# Substitutions in an antibody Fv modelled against a pyridoxamine 5'-phosphate oxidase domain protein

The target is a pyridoxamine 5'-phosphate oxidase N-terminal domain-containing protein from Halobacteriales.

Target sequence: MMGHYTTRADYTYASGGLLLNLSHWDGPAKASREFGPRPKFDAFVGERMASIPEDDRDLFEKKTFAHVATMLPNGMPHVTPVWIGYDADENRLLVNTERHRRKAKNVENDPRVGVSMTDPDDPYRALSVVGEVDEITTEGAREHIDELARRYTGDDYAPEIQSERVLLKIRPDRVF

Starting Fv, numbered sequentially along each chain: VH: EVTLKESGPALVKPTQTLTLTCTFSGFSPLIPDPGFGWIRQPPGKALEWLANIFIVNIEFYNPSLKNRLTISKDTSKNQVVLTMTNMDPVDTATYYCARDNGGYFDVWGQGTMVTVSS VL: DIQMTQSPSSLSASVGDRVTITCLASEDVDGDLAWYQQKPGKAPKLLIYAADTLQSGVPSRFSGSGSGTDYTLTISSLQPEDFATYYCQQHLVFLYTFGGGTKVEIK

Computed backbone of the complex, before any changes:
Amino acid sequence: MMGHYTTRADYTYASGGLLLNLSHWDGPAKASREFGPRPKFDAFVGERMASIPEDDRDLFEKKTFAHVATMLPNGMPHVTPVWIGYDADENRLLVNTERHRRKAKNVENDPRVGVSMTDPDDPYRALSVVGEVDEITTEGAREHIDELARRYTGDDYAPEIQSERVLLKIRPDRVF
Amino acid sequence: EVTLKESGPALVKPTQTLTLTCTFSGFSPLIPDPGFGWIRQPPGKALEWLANIFIVNIEFYNPSLKNRLTISKDTSKNQVVLTMTNMDPVDTATYYCARDNGGYFDVWGQGTMVTVSS
Amino acid sequence: DIQMTQSPSSLSASVGDRVTITCLASEDVDGDLAWYQQKPGKAPKLLIYAADTLQSGVPSRFSGSGSGTDYTLTISSLQPEDFATYYCQQHLVFLYTFGGGTKVEIK
Repeated sequence: MMGHYTTRADYTYASGGLLLNLSHWDGPAKASREFGPRPKFDAFVGERMASIPEDDRDLFEKKTFAHVATMLPNGMPHVTPVWIGYDADENRLLVNTERHRRKAKNVENDPRVGVSMTDPDDPYRALSVVGEVDEITTEGAREHIDELARRYTGDDYAPEIQSERVLLKIRPDRVF
Repeated sequence: EVTLKESGPALVKPTQTLTLTCTFSGFSPLIPDPGFGWIRQPPGKALEWLANIFIVNIEFYNPSLKNRLTISKDTSKNQVVLTMTNMDPVDTATYYCARDNGGYFDVWGQGTMVTVSS
Repeated sequence: DIQMTQSPSSLSASVGDRVTITCLASEDVDGDLAWYQQKPGKAPKLLIYAADTLQSGVPSRFSGSGSGTDYTLTISSLQPEDFATYYCQQHLVFLYTFGGGTKVEIK
């Protein structure tokens, strides 16, 4: 029963954005950027991924903007705003982008992602997810961006496609 | 089709505040990555990035100018607004707005020339 | 911030020549590099993004290449309408930075 995400606590990412973007900084917080031993998450046969709470599913039905953090090749986080989808049958967050975009390149190299969103109707209501992209596919990507466009704009996606549309499927490992 | 057009004063006196408006058409709730940027070019000089704003009002500024710049967006008016305080003759330039499509600017306005002089 | 150094600052070439312009970044930009063409009195026009991806509507005589810190714009057969100043720009991180420009003159 002990759910065992062992995540590295990284205080450089946990508070105000600018100060915490210094992944190697040693200022007065030179106290530590590393804790002691990092417990490895034990392999757990049959471990289930985290579910999106029922009370939070409406965030994927309205004009919620999410922020997706991905890893640059040098290990620095890259954060961009996105339209966010959710596939309840597969329990996957869905991000639609083009293959040449930085977030797509990043997750091809390192699949780890963080996602954060706030309720557009209540800025104190938030949902955050830590997980990994476990599928990058062109299948259904055009239909999906049209679905997102209809939700956020009222019309099918009109902008010119500049490279392959891809669907990033994010397995939620932890939900906050 | 997305189009952008800059508007604002052609002449500004030193120390005054410049306000430039970029009106866009064909833009509707955009692809999630795009934003809008302002870039300036002094006569005969290279391009200089000033500021960006994204769909969710995340703002980025050129650090050398950040105390003088404010960028904002009014989606109800299809407008992006740049404000630059304490203008100086060295700020004389053509000011462009452009669509930021993931770091690169794929649609540009025609530009507006701003002269700063007494 | 990442500084972009273009070379040459200017060049002259004949119609039909192969022209090469280089752009050096002070840090690895991982292929996030764009090229713009600007004609006198006009706004810049995007030619290439992501180092080698040609913008829609741009003639195929334009191509981009490079990786890491070293990038190149090539015009395979220079045309009279290619008289312009060319700028590179890194698009990996804010502060977005442009090169100093390369002026191409047609003889």

All structures are predicted, and every effect comes from comparing computed interfaces rather than from measurement.

## 1. Light-chain T53L

Light-chain Thr53, in CDR-L2, has no consistent contact with the target. T53L is predicted to improve affinity. The pose shifts and Leu53 rests against target His100, probably because the longer, nonpolar side chain can cover a ring that threonine does not reliably reach. This variant becomes the template, the design on which further substitutions are made and against which they are judged.

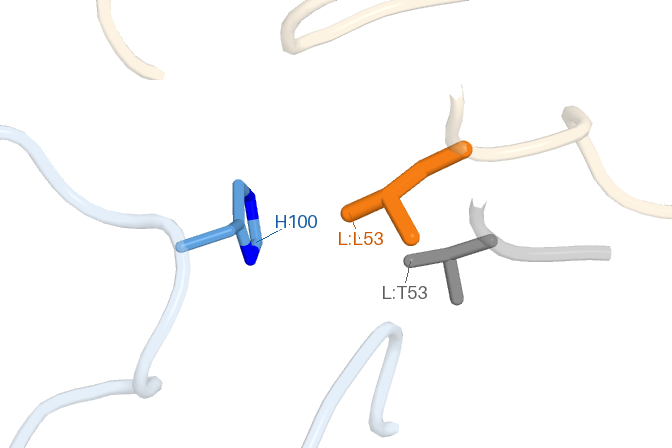
Light-chain T53L beside target His100, with the old side chain in gray, the new one in orange and the target in blue. The close-ups each come from a single predicted structure, whose polar contacts are dashed; only those that persist from model to model count as bonds in the text.

## 2. Light-chain L53W and F94M

Light-chain Leu53 touches target His100, and Phe94, in CDR-L3, lies against target Tyr13. If L53W and F94M are made, predicted binding is comparable. In a shifted pose, Trp53 covers target His100 and Ser163, light-chain Gln55 gains a hydrogen bond to target Gln162, and Met94 has no lasting contact. Gains and losses may cancel. The template is kept.

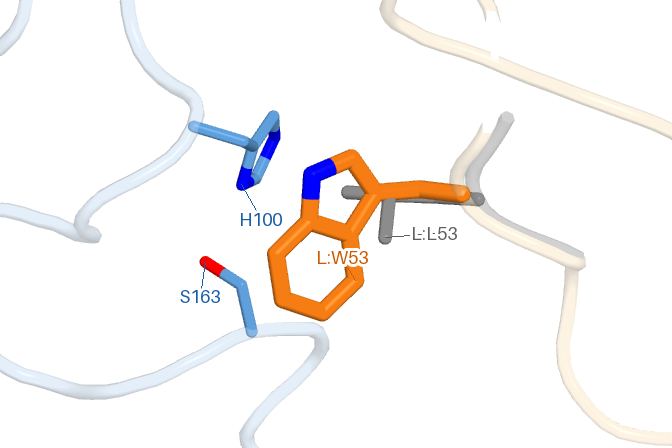
Light-chain L53W with target His100 and Ser163.

## 3. Heavy-chain D100T and light-chain A50L

Heavy-chain Asp100, in CDR-H3, has no regular target partner, while light-chain Ala50, in CDR-L2, sits against target His100. The modelled grip of the D100T and A50L variant loosens greatly. The Fv can no longer be placed reliably, so its new contacts are unknown. Leucine may be too large for the space alanine fills, or the aspartate may support its own loop. Neither substitution is retained.

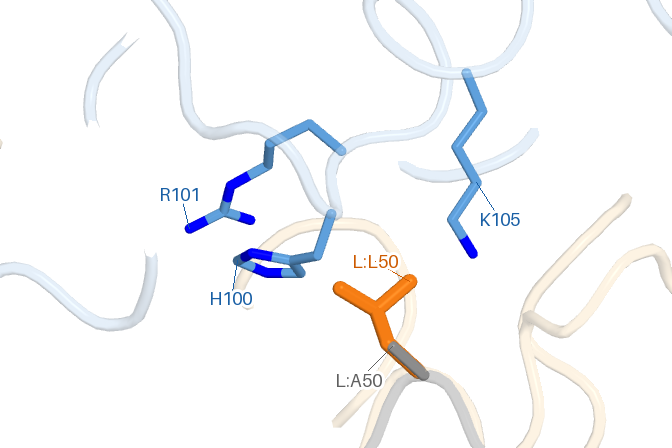
Light-chain A50L, with the variant laid onto the template's pose, near target His100, Arg101 and Lys105.

## 4. Heavy-chain P34L

Heavy-chain Pro34, in CDR-H1, makes no sustained contact with the target. P34L improves predicted affinity. Leu34 makes none either, so direct contacts do not explain the gain. Proline restricts the backbone, and replacing it may let the loop settle more favorably. P34L joins the template.

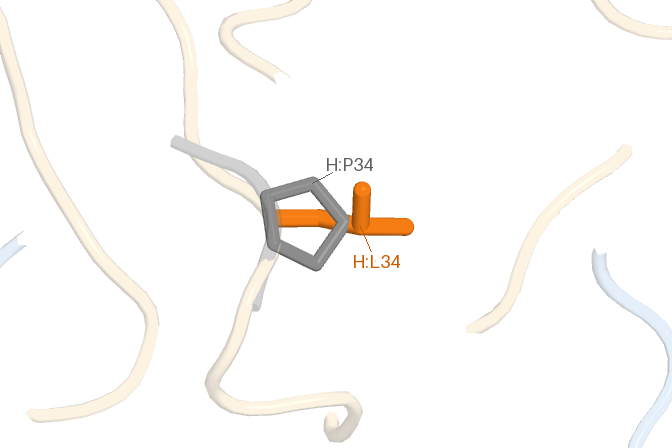
Heavy-chain P34L, with no target residue close enough to draw.

## 5. Heavy-chain Y61N and light-chain F94H

Heavy-chain Tyr61, in CDR-H2, lies against target Arg8 and hydrogen-bonds to it; light-chain Phe94 now only grazes target Tyr11. With Y61N and F94H, binding is expected to be comparable. The pose shifts and neither new residue holds a contact, which suggests that these interactions near the target's N-terminus contribute little. The template is unchanged.

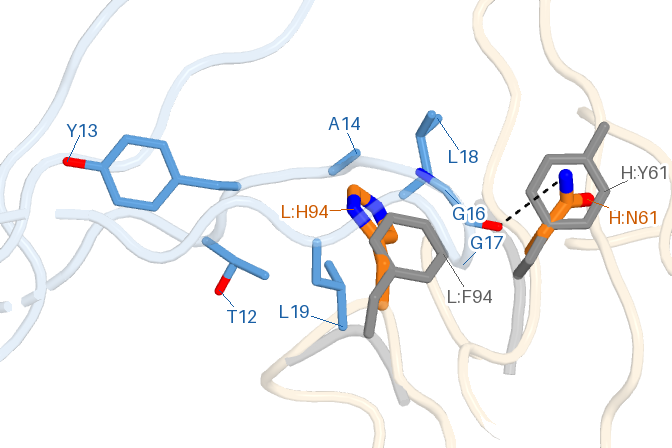
Heavy-chain Y61N and light-chain F94H with target Thr12 to Ala14 and Gly16 to Leu19.

## 6. Light-chain H91L

Light-chain His91, in CDR-L3, has no stable partner on the target. The predicted grip of the H91L variant neither tightens nor loosens. Leu91 also lacks a partner, but the Fv moves. Light-chain Asp30 gains a backbone hydrogen bond with target Lys105, while heavy-chain Leu30, Pro32 and Asp33 lose interactions with target Trp83, Val82 and Lys103, respectively. The rearrangement appears to have little net effect, and H91L is set aside.

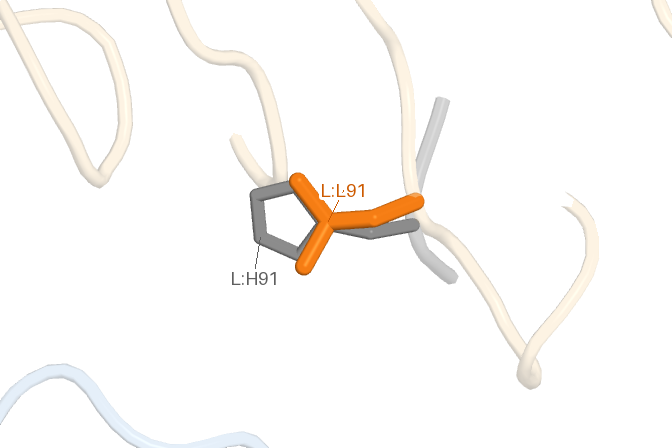
Light-chain H91L, with no target residue within drawing range.

## 7. Heavy-chain G102S and light-chain L53Y

Heavy-chain Gly102, in CDR-H3, brushes target Arg101, and light-chain Leu53 covers target His100. Together, G102S and L53Y leave predicted affinity about where it was. Ser102 presses against target Arg101, and Tyr53 spans target His100 and Ser163. Heavy-chain Ser28 meets target Thr153 and light-chain Asp30 adds a backbone hydrogen bond with target Lys105, but heavy-chain Asn101 loses one with target Arg101, possibly offsetting the additions. The template stands.

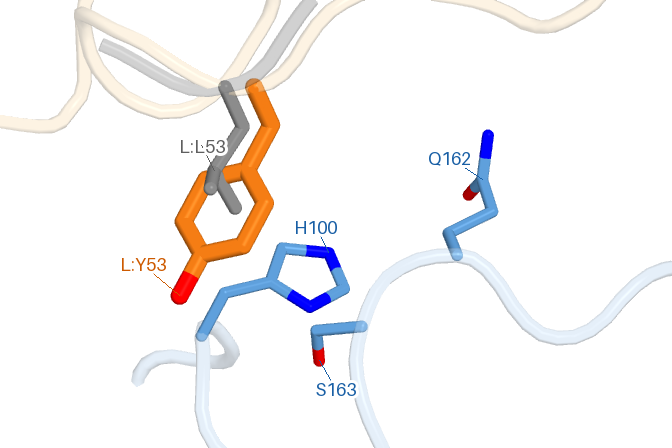
Light-chain L53Y in the double variant, with target His100, Gln162 and Ser163.

## 8. Light-chain L53Y

Here L53Y alone replaces the light-chain leucine that touches target His100. Modelled binding is comparable, and leucine stays. Tyr53 again reaches target His100 and Ser163. Considered alongside threonine, leucine and tryptophan, this suggests that covering the histidine is what matters and that extra reach adds little.

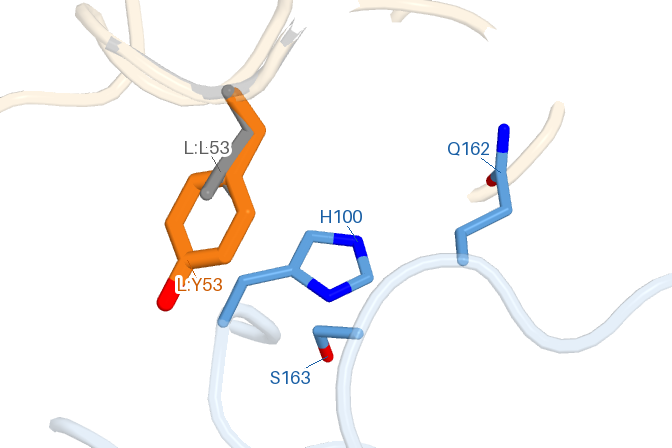
Light-chain L53Y alone, with target His100, Gln162 and Ser163.

## 9. Heavy-chain Y104A

Heavy-chain Tyr104, in CDR-H3, lies against target His100 and Gln162 and hydrogen-bonds to both. The computed grip of the Y104A variant is essentially unchanged. Ala104 keeps none of these contacts, and as the pose shifts, heavy-chain Asn101 loses its backbone hydrogen bond with target Arg101 and its hydrogen bond to target Gln162. The contacts do not explain this tolerance; a well-connected residue need not be indispensable. The template keeps tyrosine.

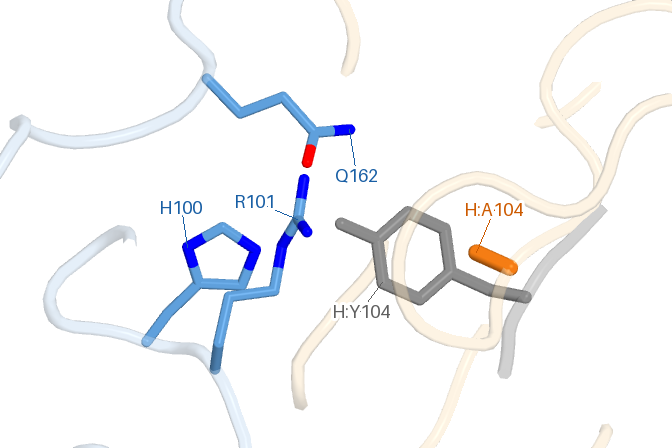
Heavy-chain Y104A with target His100, Arg101 and Gln162.

## 10. Heavy-chain I31V and F60Y

Heavy-chain Ile31, in CDR-H1, touches target Trp83 and Pro159, and Phe60, in CDR-H2, touches target Tyr11. I31V with F60Y has little effect on predicted affinity. Val31 meets target Trp83 and Tyr157, Tyr60 has no persistent contact, and heavy-chain Leu30 loses its backbone hydrogen bond with target Trp83. Either branched hydrophobic residue seems to suit this aromatic patch. Neither change is carried forward.

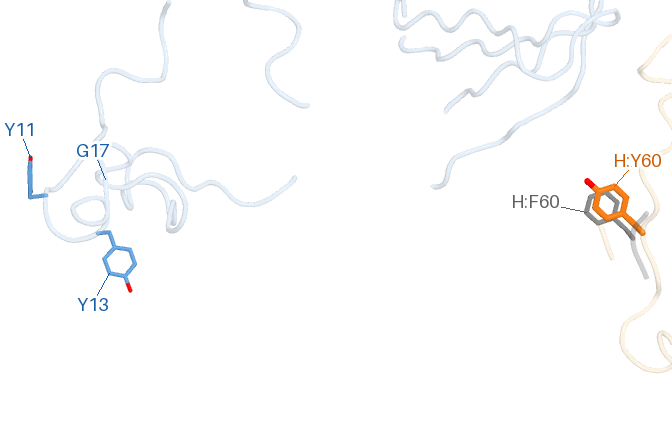
Heavy-chain F60Y with target Tyr11, Tyr13 and Gly17.

## 11. Heavy-chain D33K and light-chain Y96N

Heavy-chain Asp33, in CDR-H1, forms a salt bridge with target Lys103; light-chain Tyr96, in CDR-L3, has no regular target contact. If D33K and Y96N are made, binding is expected to be poorer, and the template is kept.

Lys33 pairs with target Glu98, hydrogen-bonds to Gln162 and lies along Arg101 and Pro159, but brings its positive charge close to target Arg101 and Arg165. Asn96 stays disengaged. The shifted pose adds light-chain contacts with target His78, Thr80 and Lys105, yet breaks the hydrogen bonds from heavy-chain Leu30 to target Trp83 and from heavy-chain Asn101 to target Arg101. Charge repulsion is a plausible cause, though Y96N may contribute.

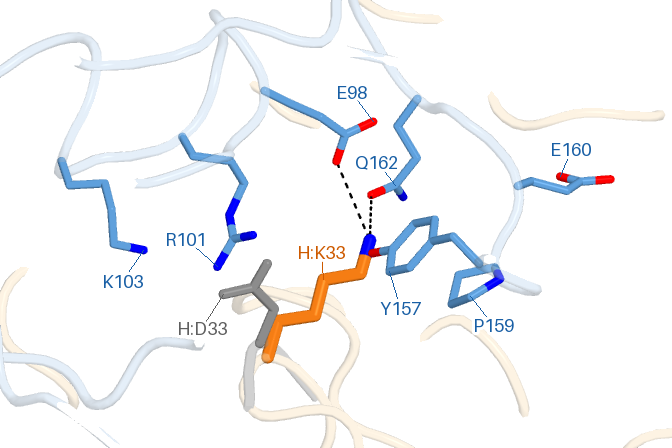
Heavy-chain D33K among target Glu98, Arg101, Lys103, Tyr157, Pro159, Glu160 and Gln162.

## 12. Heavy-chain P32M and light-chain G31Y

Heavy-chain Pro32, in CDR-H1, nestles among target Phe65, Pro81, Val82 and Trp83; light-chain Gly31, in CDR-L1, skims target Lys105. The predicted grip of the P32M and G31Y variant loosens sharply. Both new residues keep the same partners, so their own contacts do not account for the drop. The pose shifts, however: heavy-chain Asp33 trades its salt bridge with target Lys103 for one with Arg165, and heavy-chain Leu30 and Asn101 lose backbone hydrogen bonds with target Trp83 and Arg101. Proline and glycine have unusual backbone preferences, so either replacement could distort a loop. Both are discarded.

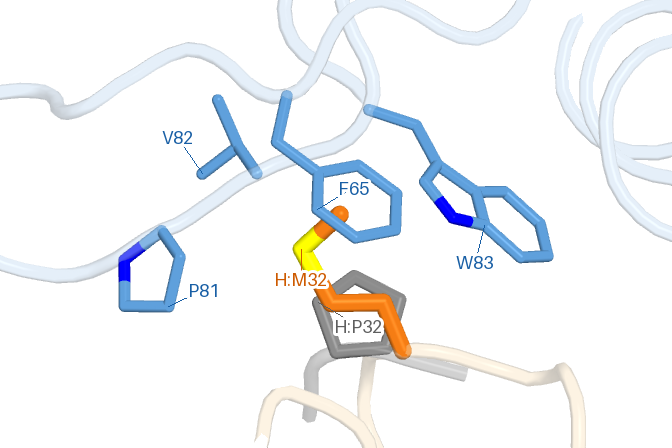
Heavy-chain P32M with target Phe65, Pro81, Val82 and Trp83.

## 13. Heavy-chain Y61M

Y61M removes the heavy-chain tyrosine that touches and hydrogen-bonds to target Arg8. It leaves computed affinity much as it is. Met61 forms no lasting contact, which, as with asparagine in variant 5, suggests that the interaction is dispensable. The template is unchanged.

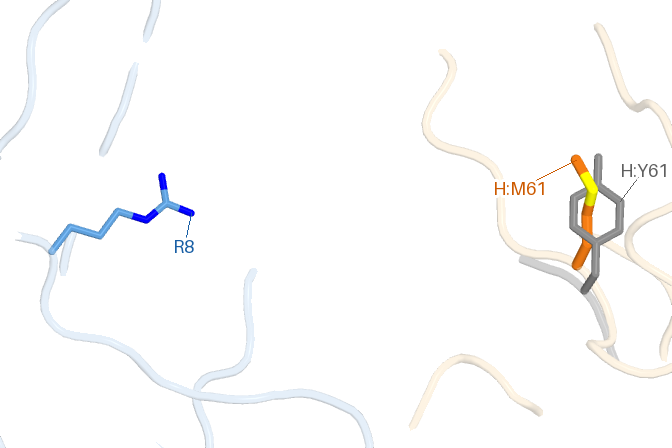
Heavy-chain Y61M with target Arg8.

## 14. Heavy-chain I58D and light-chain H91Y

Neither heavy-chain Ile58, in CDR-H2, nor light-chain His91 consistently touches the target. If I58D and H91Y are made, binding is predicted to be better. In the shifted pose, Asp58 rests against target His67 and hydrogen-bonds to it, and light-chain Asp30 gains a backbone hydrogen bond with target Lys105. Tyr91 has no regular target partner. A carboxylate is a good acceptor for a histidine ring NH, which could explain the gain, but an indirect effect of Tyr91 cannot be excluded. Both substitutions enter the template.

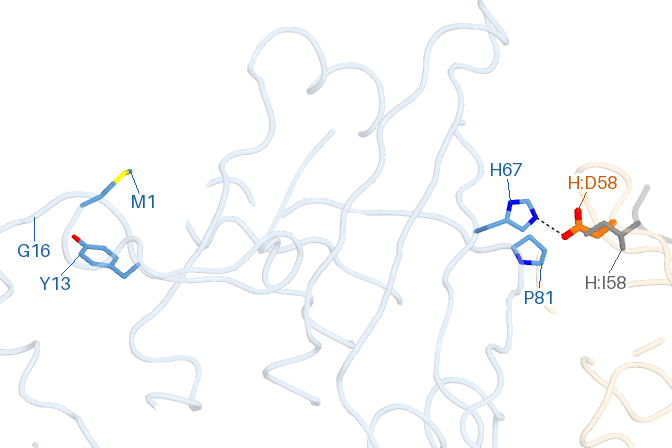
Heavy-chain I58D with target Met1, Tyr13, Gly16, His67 and Pro81.

## 15. Heavy-chain Y104L and light-chain V29D

Heavy-chain Tyr104 hydrogen-bonds to target His100 and Gln162, and light-chain Val29, in CDR-L1, just reaches target Arg102. The modelled grip of the Y104L and V29D variant loosens. Both new residues only graze those partners. As the Fv moves, heavy-chain Asp58 loses target His67 and heavy-chain Ile55 loses target Pro81, although other heavy-chain residues gain packing against target Phe65, Pro81 and Tyr157. Because Y104A is tolerated on the earlier template, losing tyrosine may not be the whole explanation; V29D or the altered pose may matter. The template is retained.

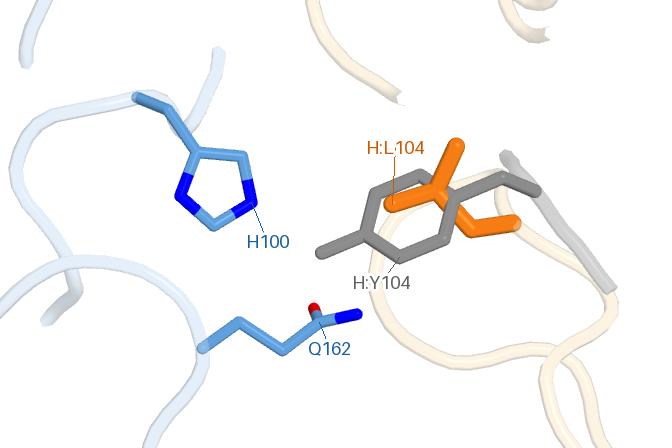
Heavy-chain Y104L, with the template laid onto the new pose, beside target His100 and Gln162.

## 16. Heavy-chain I55A

Heavy-chain Ile55, in CDR-H2, lies against target Phe65 and Pro81. I55A leaves predicted affinity about the same. Ala55 still touches target Phe65, and heavy-chain Pro32 picks up target Pro81, perhaps compensating for the smaller side chain. Isoleucine stays in the template.

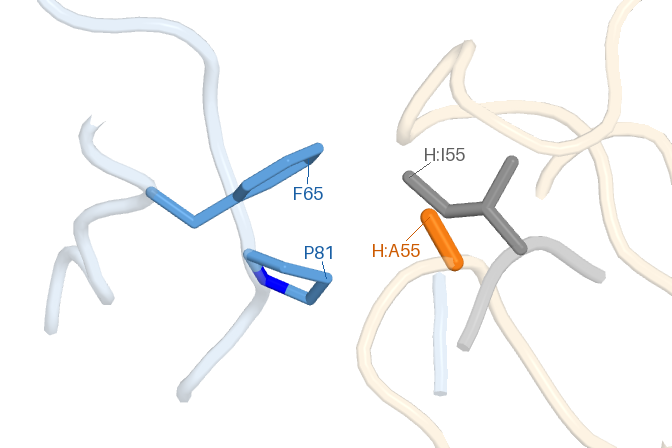
Heavy-chain I55A with target Phe65 and Pro81.

## 17. Light-chain D32S

Light-chain Asp32, in CDR-L1, forms salt bridges with target Arg102 and Lys105. With D32S, binding is expected to be comparable. The pose shifts and Ser32 hydrogen-bonds to target Arg102. A neutral polar contact may suffice because much of a salt bridge's benefit is spent removing water from its charges. The substitution is not adopted.

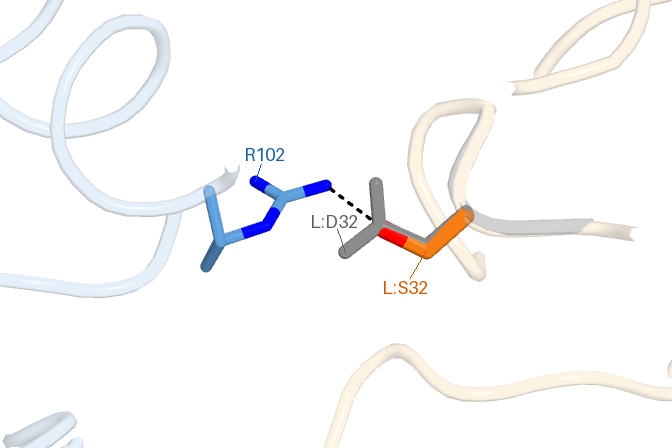
Light-chain D32S, with the template laid onto the new pose, beside target Arg102.

## The resulting design

The best design overall carries heavy-chain P34L and I58D and light-chain T53L and H91Y. It is predicted to bind far better than the starting Fv, and its interface is modelled with confidence.

Final sequence: VH: EVTLKESGPALVKPTQTLTLTCTFSGFSPLIPDLGFGWIRQPPGKALEWLANIFIVNDEFYNPSLKNRLTISKDTSKNQVVLTMTNMDPVDTATYYCARDNGGYFDVWGQGTMVTVSS VL: DIQMTQSPSSLSASVGDRVTITCLASEDVDGDLAWYQQKPGKAPKLLIYAADLLQSGVPSRFSGSGSGTDYTLTISSLQPEDFATYYCQQYLVFLYTFGGGTKVEIK

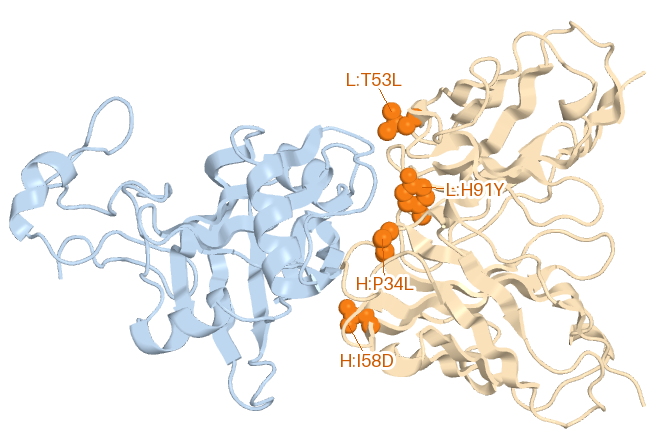
The whole final complex, with the target in pale blue, the Fv in pale orange and side chains that differ from the start as orange spheres.

## What this target asks of a binder

On the nonpolar patch formed by target Phe65, Pro81, Val82 and Trp83, the predictions favor compact hydrophobic side chains: heavy-chain Ile31, Pro32, Ile55 and Val56, with smaller residues tolerated at 31 and 55. At target His100, they favor light-chain Tyr49, a small Ala50 and a side chain at 53 large enough to cover the ring, for which leucine is sufficient.

Facing target Arg101, Arg102, Lys103 and Lys105, they favor acidic or polar groups: heavy-chain Asp33 and Asn101, light-chain Asp30, and aspartate or serine at light-chain 32. Heavy-chain Asp58, which engages target His67, is favored in combination with light-chain Tyr91. Leucine is preferred to proline at heavy-chain 34, despite having no consistent target contact.

The models are fairly indifferent to the replacements tried at heavy-chain 61 and light-chain 94. They argue against positive charge at heavy-chain 33, added bulk at light-chain 50, and large residues in place of heavy-chain Pro32 or light-chain Gly31. Each warning rests on a double substitution, so heavy-chain D100T and light-chain Y96N are also suspect, and the pairing of heavy-chain Y104L with light-chain V29D is likewise best avoided.